Mutating a minibinder against an HTH-like domain-containing protein

The target is an HTH-like domain-containing protein from Rhodobacterales.

Target sequence: MLASELAEILTERCAAAEKREKVVAIHPAGIEFANELVGQPINEIAEIGTGHASYGTEIRKGIRLARFVALRG

Starting binder: SNKKLSKAKKKEVRRLRKLYKKLNKKFDKWVDRKLGSQGKQTYEDILVLQALLKIQGDVLFEIIEVEESDDPEVEEYDVEGTLAEFNALLAQ

Backbone model:
Amino acid sequence: MLASELAEILTERCAAAEKREKVVAIHPAGIEFANELVGQPINEIAEIGTGHASYGTEIRKGIRLARFVALRG
Amino acid sequence: SNKKLSKAKKKEVRRLRKLYKKLNKKFDKWVDRKLGSQGKQTYEDILVLQALLKIQGDVLFEIIEVEESDDPEVEEYDVEGTLAEFNALLAQ
Repeated sequence: MLASELAEILTERCAAAEKREKVVAIHPAGIEFANELVGQPINEIAEIGTGHASYGTEIRKGIRLARFVALRG
Repeated sequence: SNKKLSKAKKKEVRRLRKLYKKLNKKFDKWVDRKLGSQGKQTYEDILVLQALLKIQGDVLFEIIEVEESDDPEVEEYDVEGTLAEFNALLAQ
């Protein structure tokens, strides 16, 4: 997937969440798209998708956790 | 935005960023210890994981809110209470 497509997904997930719950939406997105996010410019995706590059840290937590929580096979 | 942060907000953002960095480091160690070494995760581990993630996210949200607010005043975040809650979860 393109980085721009991943950013659009983040925008959609964060737009559906209340302000305080944005990070609650970000962790599952990082888990779900972990394979697609590997090697991508995570901070840029966060900046475009959420308005804040600092959410990149939270995306990386989701990516890291993907192997520990059940992925749909 | 071209808004400059007040002195009070700059100080508060520094406090919050120190807390956030500390929570992130503790979280990384917990993941290695509880999730990385066990091979299986319990339901309790997943509940603790969710709580740890929420606290880290709440701190980051607060940093962003302080930085984006037009109000030059800022209420002090309960850094000690947050760290105590986080440590209690890590000990479960």

All structures and binding outcomes here are computed predictions, and experiments might show something different.

1. Q: In the binder's second helix, Leu49 touches target Leu65, Leu60 touches target Ser54, Tyr55 and Glu58, and Phe61 touches target Lys19 and Arg20. How do Leu49Tyr, Leu60Ile and Phe61Tyr fare together?
A: The variant underperforms in silico, so the starting binder remains the working design. Tyr49 adds a hydrogen bond to target His27 and Tyr61 keeps the same neighbours, but Ile60 loses target Glu58. Binder Asp28 and Leu53 also shed contacts, which may outweigh the new bond.

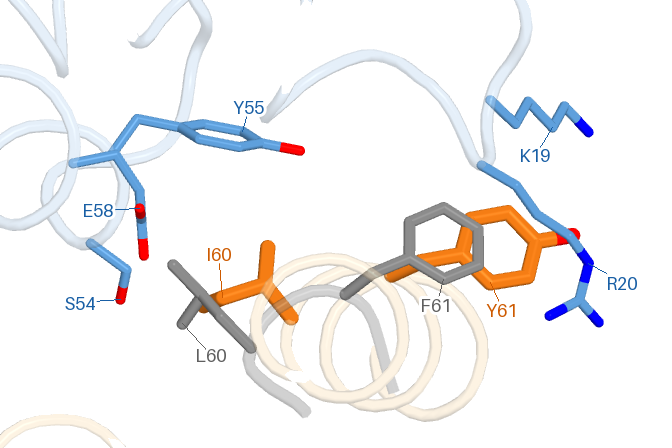
Leu60Ile and Phe61Tyr near target Lys19, Arg20, Ser54, Tyr55 and Glu58, with old side chains gray, new ones orange and target residues blue. Only one of the repeated predictions is pictured each time, with dashes for its possible hydrogen bonds; some don't hold up in repeat predictions, and the text doesn't count them.

2. Q: Binder Asn24, in the first helix, hydrogen-bonds to target Lys61, and Glu68, in the second, to target His52. What follows from Asn24Asp with Glu68Gln?
A: The pair underperforms in silico and is dropped. Asp24 only grazes target Lys61 despite its complementary charge, and Gln68 touches target His52 without bonding. New hydrogen bonds from binder Tyr20 apparently do not compensate.

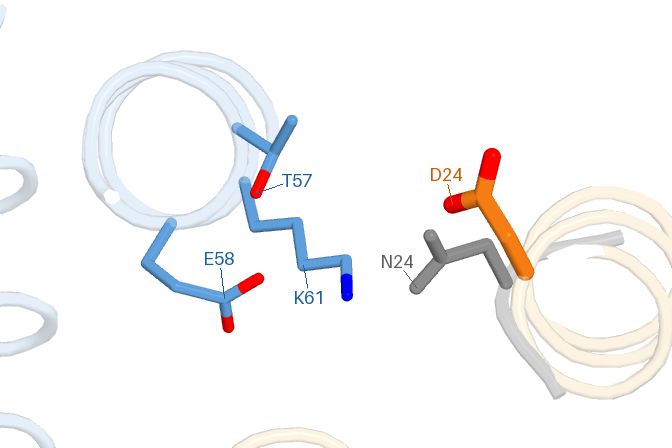
Asn24Asp with target Thr57, Glu58 and Lys61.

3. Q: Binder Phe61 lies against target Lys19 and Arg20, while Glu73, in a loop, has no steady partner. What do Phe61Glu and Glu73Asp do?
A: This variant outperforms by a wide margin in silico and becomes the working design. Glu61 touches target Val23 and hydrogen-bonds to its backbone and to target Tyr55. An acid probably suits this basic, polar neighbourhood better than an aromatic ring. Asp73 stays off the interface, though the two mutations are not tested separately.

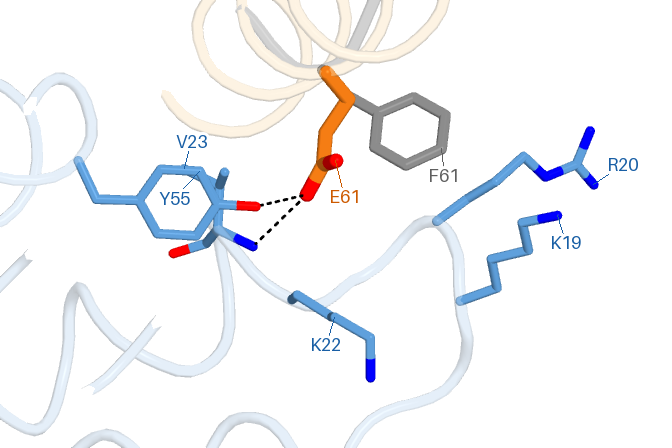
Phe61Glu with target Lys19, Arg20, Lys22, Val23 and Tyr55.

4. Q: Binder Asp28, in the first helix, forms a salt bridge with target Arg64, and Leu53, in the second, touches target His27 and Leu65. How do Asp28Glu and Leu53Tyr compare with the working design?
A: They underperform heavily in silico and are discarded. Glu28 keeps the charge yet hardly reaches target Arg64, suggesting that side-chain length matters. Tyr53 trades target Leu65 for Lys61, giving up a hydrophobic contact.

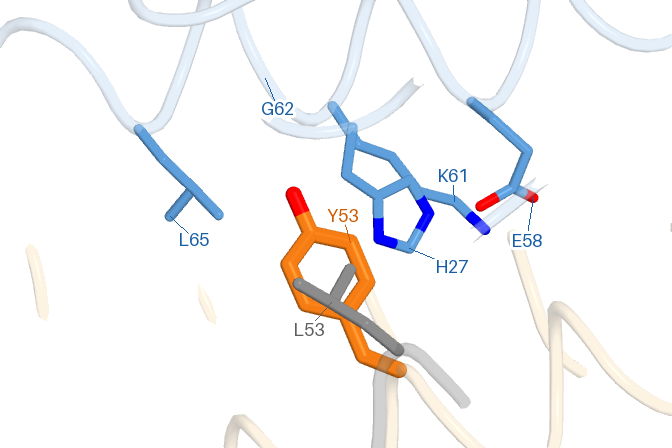
Leu53Tyr with target His27, Glu58, Lys61, Gly62 and Leu65.

5. Q: Binder Phe27, in the first helix, rests against target Lys61, Leu53 against target His27 and Leu65, and Leu60 against target Ser54 and Tyr55. What happens with Phe27Asn, Leu53His and Leu60Asn?
A: In silico the trio underperforms badly, and the working design stands. Asn27 only brushes target Arg64, His53 touches just target Lys61, and Asn60 hydrogen-bonds to target Ser54. Binder Asp32 also loses its salt bridge. The polar replacements probably bury too little hydrophobic surface.

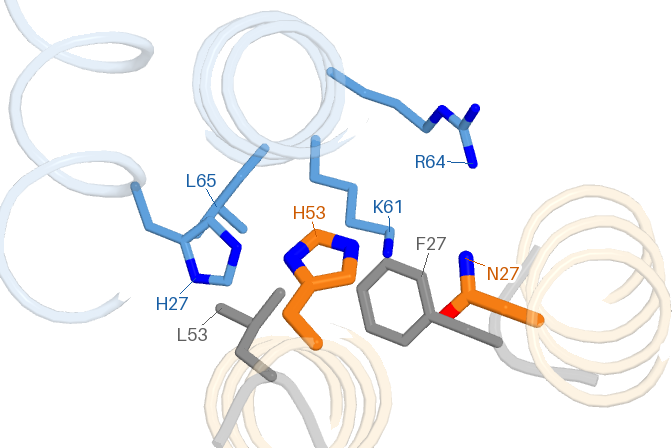
Leu53His and Phe27Asn with target His27, Lys61, Arg64 and Leu65.

6. Q: Binder Asn24 and Gln56 hydrogen-bond to target Lys61 from different helices, and Leu35, in the first helix, touches target Phe68. What is the effect of Asn24Tyr, Leu35Phe and Gln56Tyr?
A: The variant underperforms severely in silico and is set aside. It cannot be placed reliably on the target, so its contacts are unknown. Crowding around target Lys61 is one possible cause.

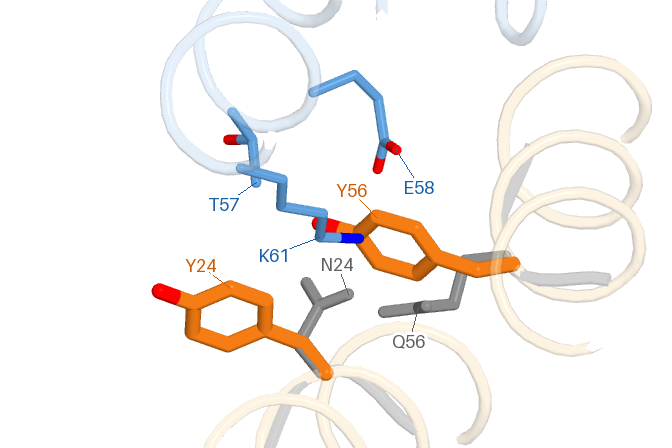
Asn24Tyr and Gln56Tyr, overlaid on the earlier design's pose, with target Thr57, Glu58 and Lys61.

7. Q: Binder Gln56 bonds to target Lys61, and Glu68 now only skims target His52. How does Gln56Tyr fare alongside Glu68Ala?
A: The pair underperforms greatly in silico and is not kept. Again the binder's placement is uncertain. Gln56Tyr is common to this round and the previous one, making a ring at 56 the leading suspect, although it is never tested alone.

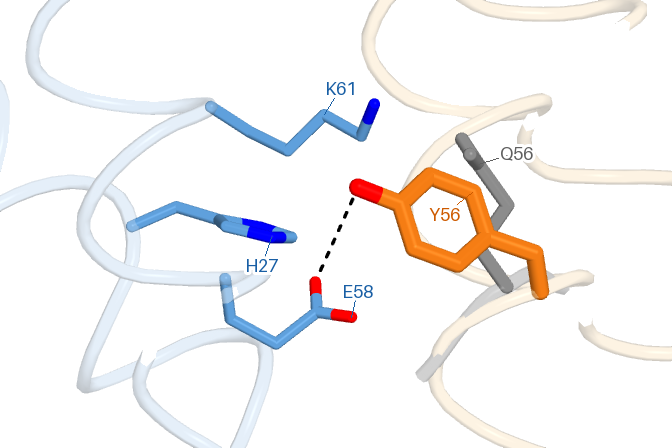
Gln56Tyr with target His27, Glu58 and Lys61.

8. Q: In the binder's first helix, Tyr20 hydrogen-bonds to target Glu58 and Asp28 pairs with target Arg64. What comes of Tyr20Leu and Asp28Phe?
A: They underperform in silico, leaving the working design unchanged. Leu20 has no steady contact. Phe28 spreads over target Lys61, Arg64 and Leu65, but its salt bridge is gone, as is that of binder Asp32. The added packing seems a poor exchange for these polar links.

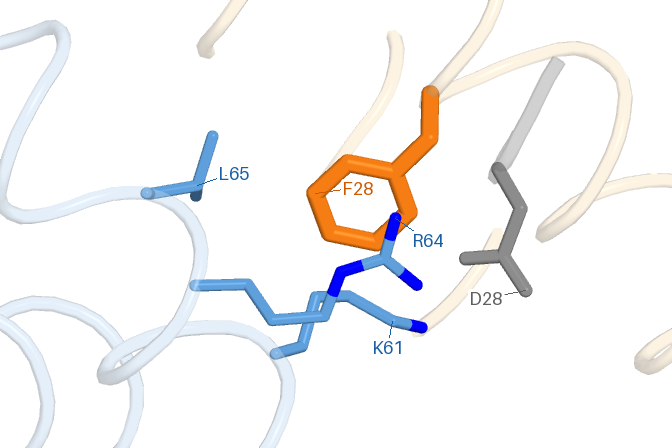
Asp28Phe with target Lys61, Arg64 and Leu65.

9. Q: Binder Leu35 touches target Phe68, and Leu53 touches target His27 and Leu65. How does the design respond to Leu35Arg and Leu53Glu?
A: It underperforms sharply in silico, and neither mutation is retained. Arg35 still meets target Phe68. Glu53 gains a salt bridge with target Lys61 but leaves target Leu65 and sits near target Glu58, where repulsion may cancel the gain.

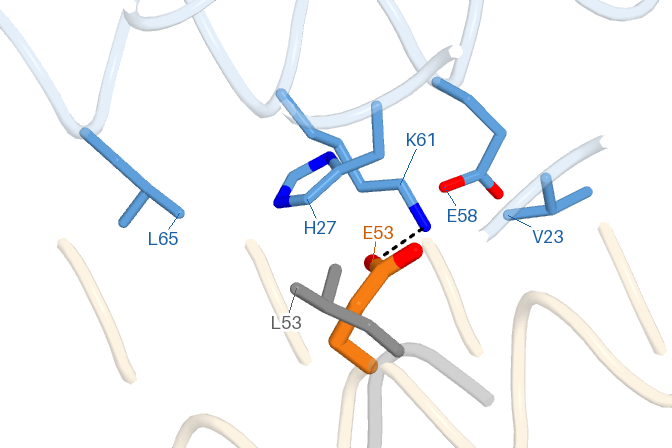
Leu53Glu with target Val23, His27, Glu58, Lys61 and Leu65.

10. Q: Binder Ala8 and Val13, in the first helix, and Thr42, in the loop after it, have no steady target contacts. What do Ala8Lys, Val13Leu and Thr42Asp bring?
A: The variant strongly outperforms in silico and becomes the working design. Asp42 forms a salt bridge with target Arg72, and binder Lys40 gains contact with target Phe68 and the Ala66 backbone, although binder Glu61 loses its bond to target Val23. The acid plausibly anchors the loop to the target's C-terminal end. Lys8 and Leu13 remain off the interface, but indirect contributions cannot be excluded.

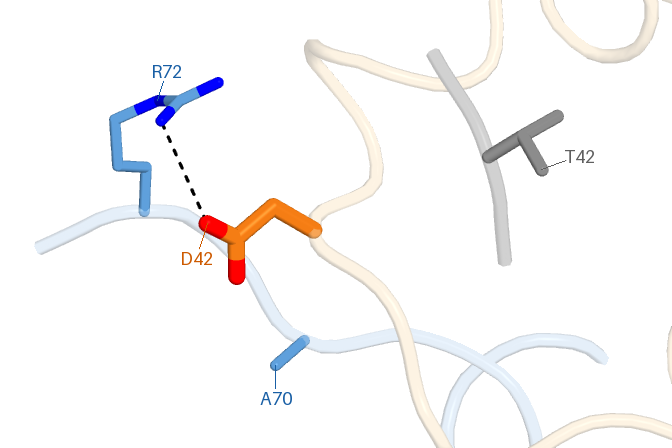
Thr42Asp with target Ala70 and Arg72, the old binder superposed on the new pose.

11. Q: In the binder's loop, Tyr43 touches target Ile31, Val69 and Leu71 and shares a backbone hydrogen bond with target Ala70, while Asp45 pairs with target Arg72. Lys54, in the second helix, touches target Val24 and bonds to the target Arg20 backbone. What about Tyr43Met, Asp45Thr and Lys54Glu?
A: These underperform by a large margin in silico and are dropped. None of the new residues holds a steady contact. Losing the ring and the acid probably releases this part of the loop, though the charge reversal at 54 may also matter.

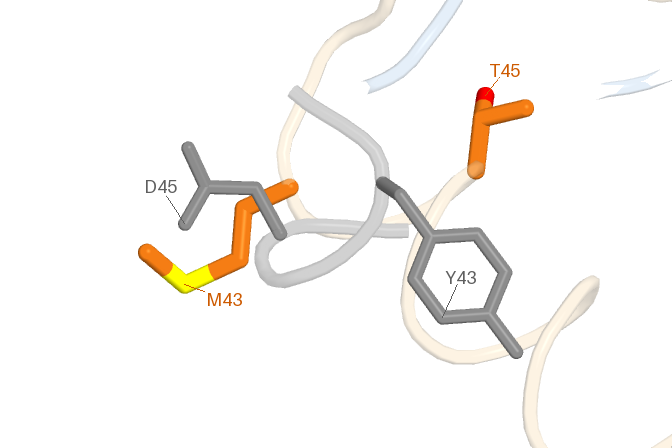
Tyr43Met and Asp45Thr, the old binder superposed on the new pose, with no target residue near enough to draw.

12. Q: Binder Asp32, in the first helix, pairs with target Arg64, Leu35 touches target Phe68, and Gln56 bonds to target Lys61. Where do Asp32Ile, Leu35Ile and Gln56Glu leave the design?
A: The variant underperforms markedly in silico, so the working design stays. Ile35 keeps target Phe68, but Ile32 has no steady partner. Glu56 forms a salt bridge with target Lys61 while approaching target Glu58. Both the lost pairing at 32 and this repulsion could contribute.

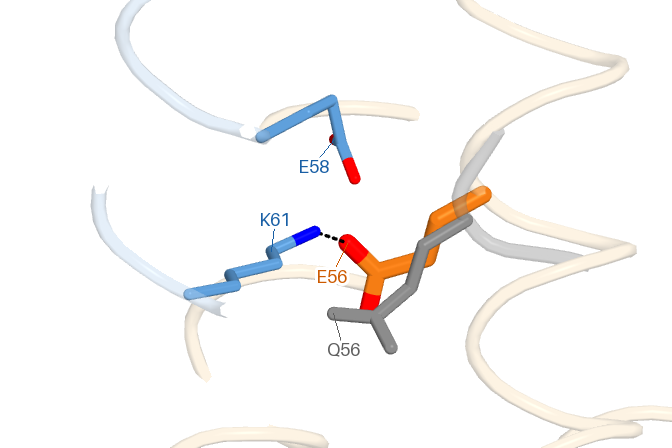
Gln56Glu with target Glu58 and Lys61.

13. Q: Binder Phe27 touches target Lys61 and Leu65, Leu49 touches target Leu65, and Leu53 touches target His27. What results from Phe27Trp, Leu49Met and Leu53Thr?
A: In silico they underperform substantially and are not adopted. Trp27 additionally reaches target Arg64, Met49 adds target Phe68, and Thr53 keeps target His27. These contacts do not explain the decline, though binder Asp28, Val31 and Lys40 lose interactions, hinting at a disturbed fit.

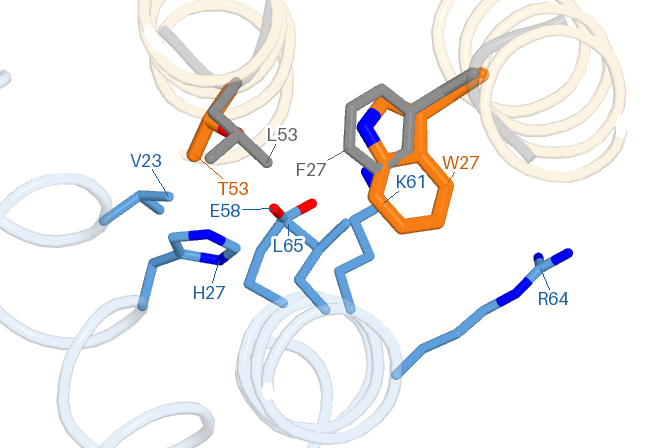
Phe27Trp and Leu53Thr with target Val23, His27, Glu58, Lys61, Arg64 and Leu65.

14. Q: Binder Asp28 touches target Arg64 and makes a backbone hydrogen bond with it, and nearby Val31 meets target Arg64, Leu65 and Phe68. Glu65, in the binder's second helix, pairs with target Arg20. How do Asp28Gln, Val31Gln and Glu65His perform?
A: They underperform heavily in silico and are discarded. The binder shifts. Gln28 still bonds to target Arg64, but Gln31 loses target Leu65 and Phe68, and His65 touches target Arg20 without a salt bridge. Weaker hydrophobic packing and charge pairing are both likely costs.

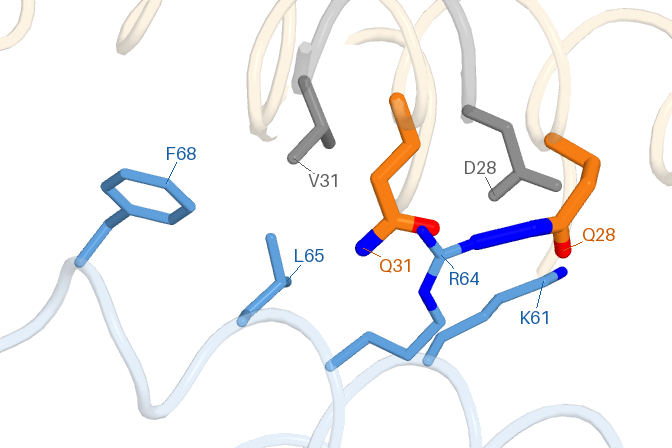
Val31Gln and Asp28Gln with target Lys61, Arg64, Leu65 and Phe68.

15. Q: Binder Asp28 contacts target Arg64, while Glu44, in the loop, touches target Leu71 and Arg72 and bonds to the latter's backbone. What do Asp28Gly and Glu44Arg do?
A: The pair underperforms severely in silico and is not carried forward. Gly28 retains the backbone hydrogen bond, but Arg44 has no steady contact and binder Lys40 loses much of its hold. Target Arg72 may repel the new positive charge, and glycine may weaken the helix.

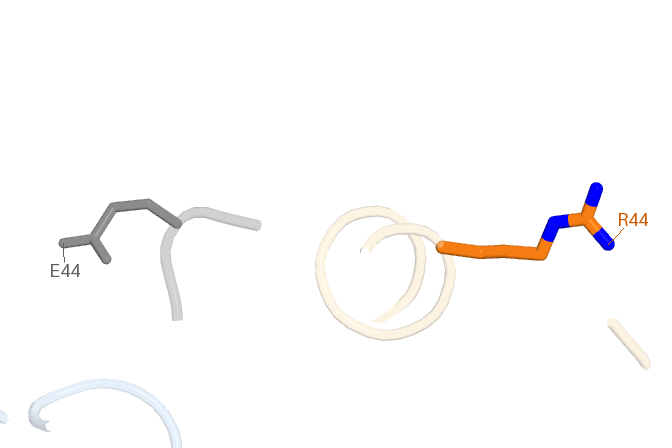
Glu44Arg, the old binder superposed on the new pose, with no target residue within drawing range.

16. Q: Binder Leu53 touches target His27, and Glu61 touches target Arg20 and Val23 while bonding to target Tyr55. What happens on shortening both, with Leu53Val and Glu61Asp?
A: The variant underperforms in silico, and the working design holds. Val53 adds target Lys61 and Leu65, and Asp61 adds bonds to the target Lys22 and Val23 backbone. However, the binder shifts, and its Tyr20, Phe27 and Asp28 lose contacts. The local gains may come at the first helix's expense.

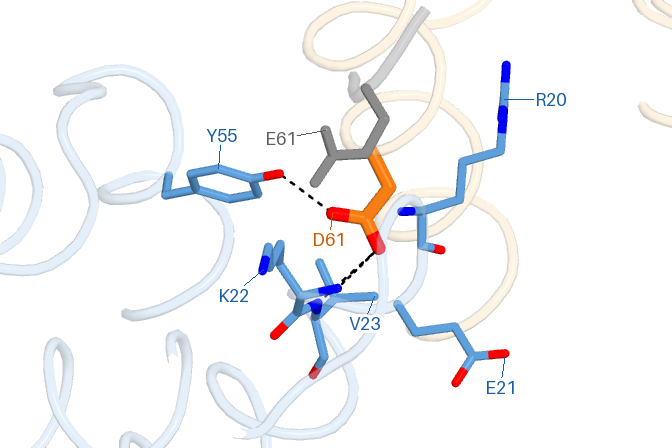
Glu61Asp with target Arg20, Glu21, Lys22, Val23 and Tyr55.

17. Q: In the binder's loop, Gln38 has no steady partner, Lys40 bonds to the target Ala66 backbone and touches target Phe68, Val69 and Ala70, and Ile46 grazes target Val69. How do Gln38Met, Lys40Met and Ile46Asn fare?
A: They roughly match the working design in silico and do not replace it. Met38 and Asn46 make no steady contacts. Met40 loses the hydrogen bond but lies along target Arg67, Phe68 and Val69, suggesting that a long nonpolar chain can stand in for lysine here.

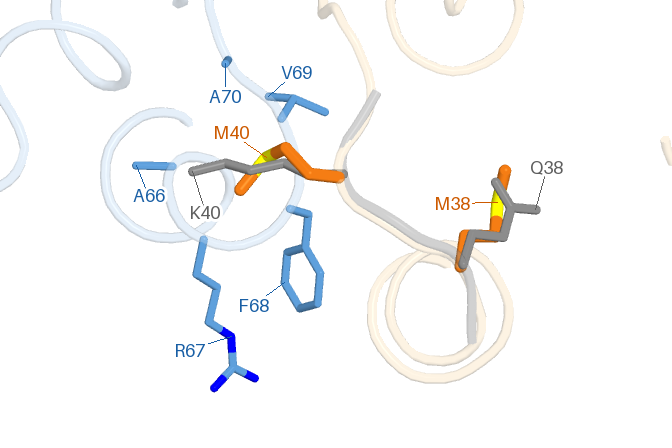
Lys40Met and Gln38Met with target Ala66, Arg67, Phe68, Val69 and Ala70.

18. Q: Binder Gln41, in the loop, shares a backbone hydrogen bond with target Ala70, and Leu49 touches target Leu65. What follows from Gln41Val and Leu49Phe?
A: They underperform greatly in silico and are dropped. Val41 touches target Phe68 and Leu71 but loses the backbone bond, while Phe49 meets target Arg64, Leu65 and Phe68. The binder shifts and its Tyr20, Phe27 and Asp28 lose contacts, perhaps because the larger ring displaces the first helix.

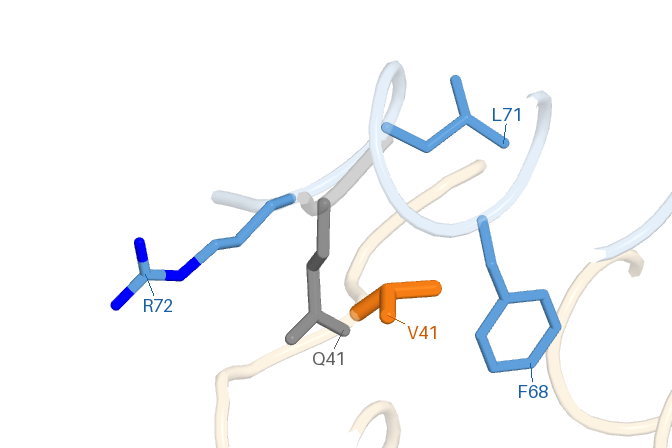
Gln41Val with target Phe68, Leu71 and Arg72, the old binder superposed on the new pose.

The best design comes from round 10 and carries Ala8Lys, Val13Leu, Thr42Asp, Phe61Glu and Glu73Asp. It far outperforms the starting binder in silico, and its interface is predicted with confidence.

Final binder: SNKKLSKKKKKELRRLRKLYKKLNKKFDKWVDRKLGSQGKQDYEDILVLQALLKIQGDVLEEIIEVEESDDPDVEEYDVEGTLAEFNALLAQ

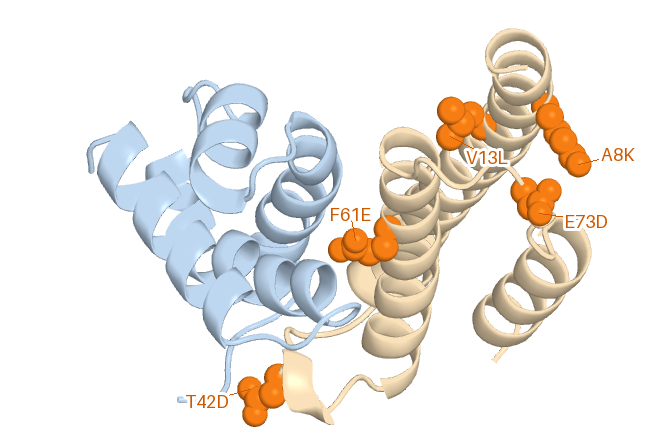
The final complex, with the target pale blue, the binder pale orange and side chains that differ from the start as orange spheres.

What does this target want from a binder? Because mutations come in groups, preferences at single positions are inferences. The predictions favor acids facing the target's arginines: binder Asp28 and Asp32 at target Arg64, binder Asp42, Glu44 and Asp45 at target Arg72, and binder Glu61, Glu62 and Glu65 near target Arg20. Around target Lys61 and neighbouring Glu58, they favor neutral hydrogen-bonding side chains: binder Tyr20, Asn24 and Gln56.

They also favor a closely fitted hydrophobic face, with binder Phe27, Val31, Leu35 and Leu49 covering target Leu65 and Phe68, binder Leu53 against target His27, and binder Leu60 and Ile64 against target Tyr55. In the binder's loop, Tyr43 supplies aromatic packing and joins Gln41 in backbone bonding to target Ala70, while position 40 appears to accept lysine or methionine.

The predictions argue against rings at binder positions 49, 53 and 56, acids at 24, 53 and 56, polar replacements in the hydrophobic face, and positive charge facing target Arg72. They also disfavor mutations that add local contacts while shifting the binder off its existing ones.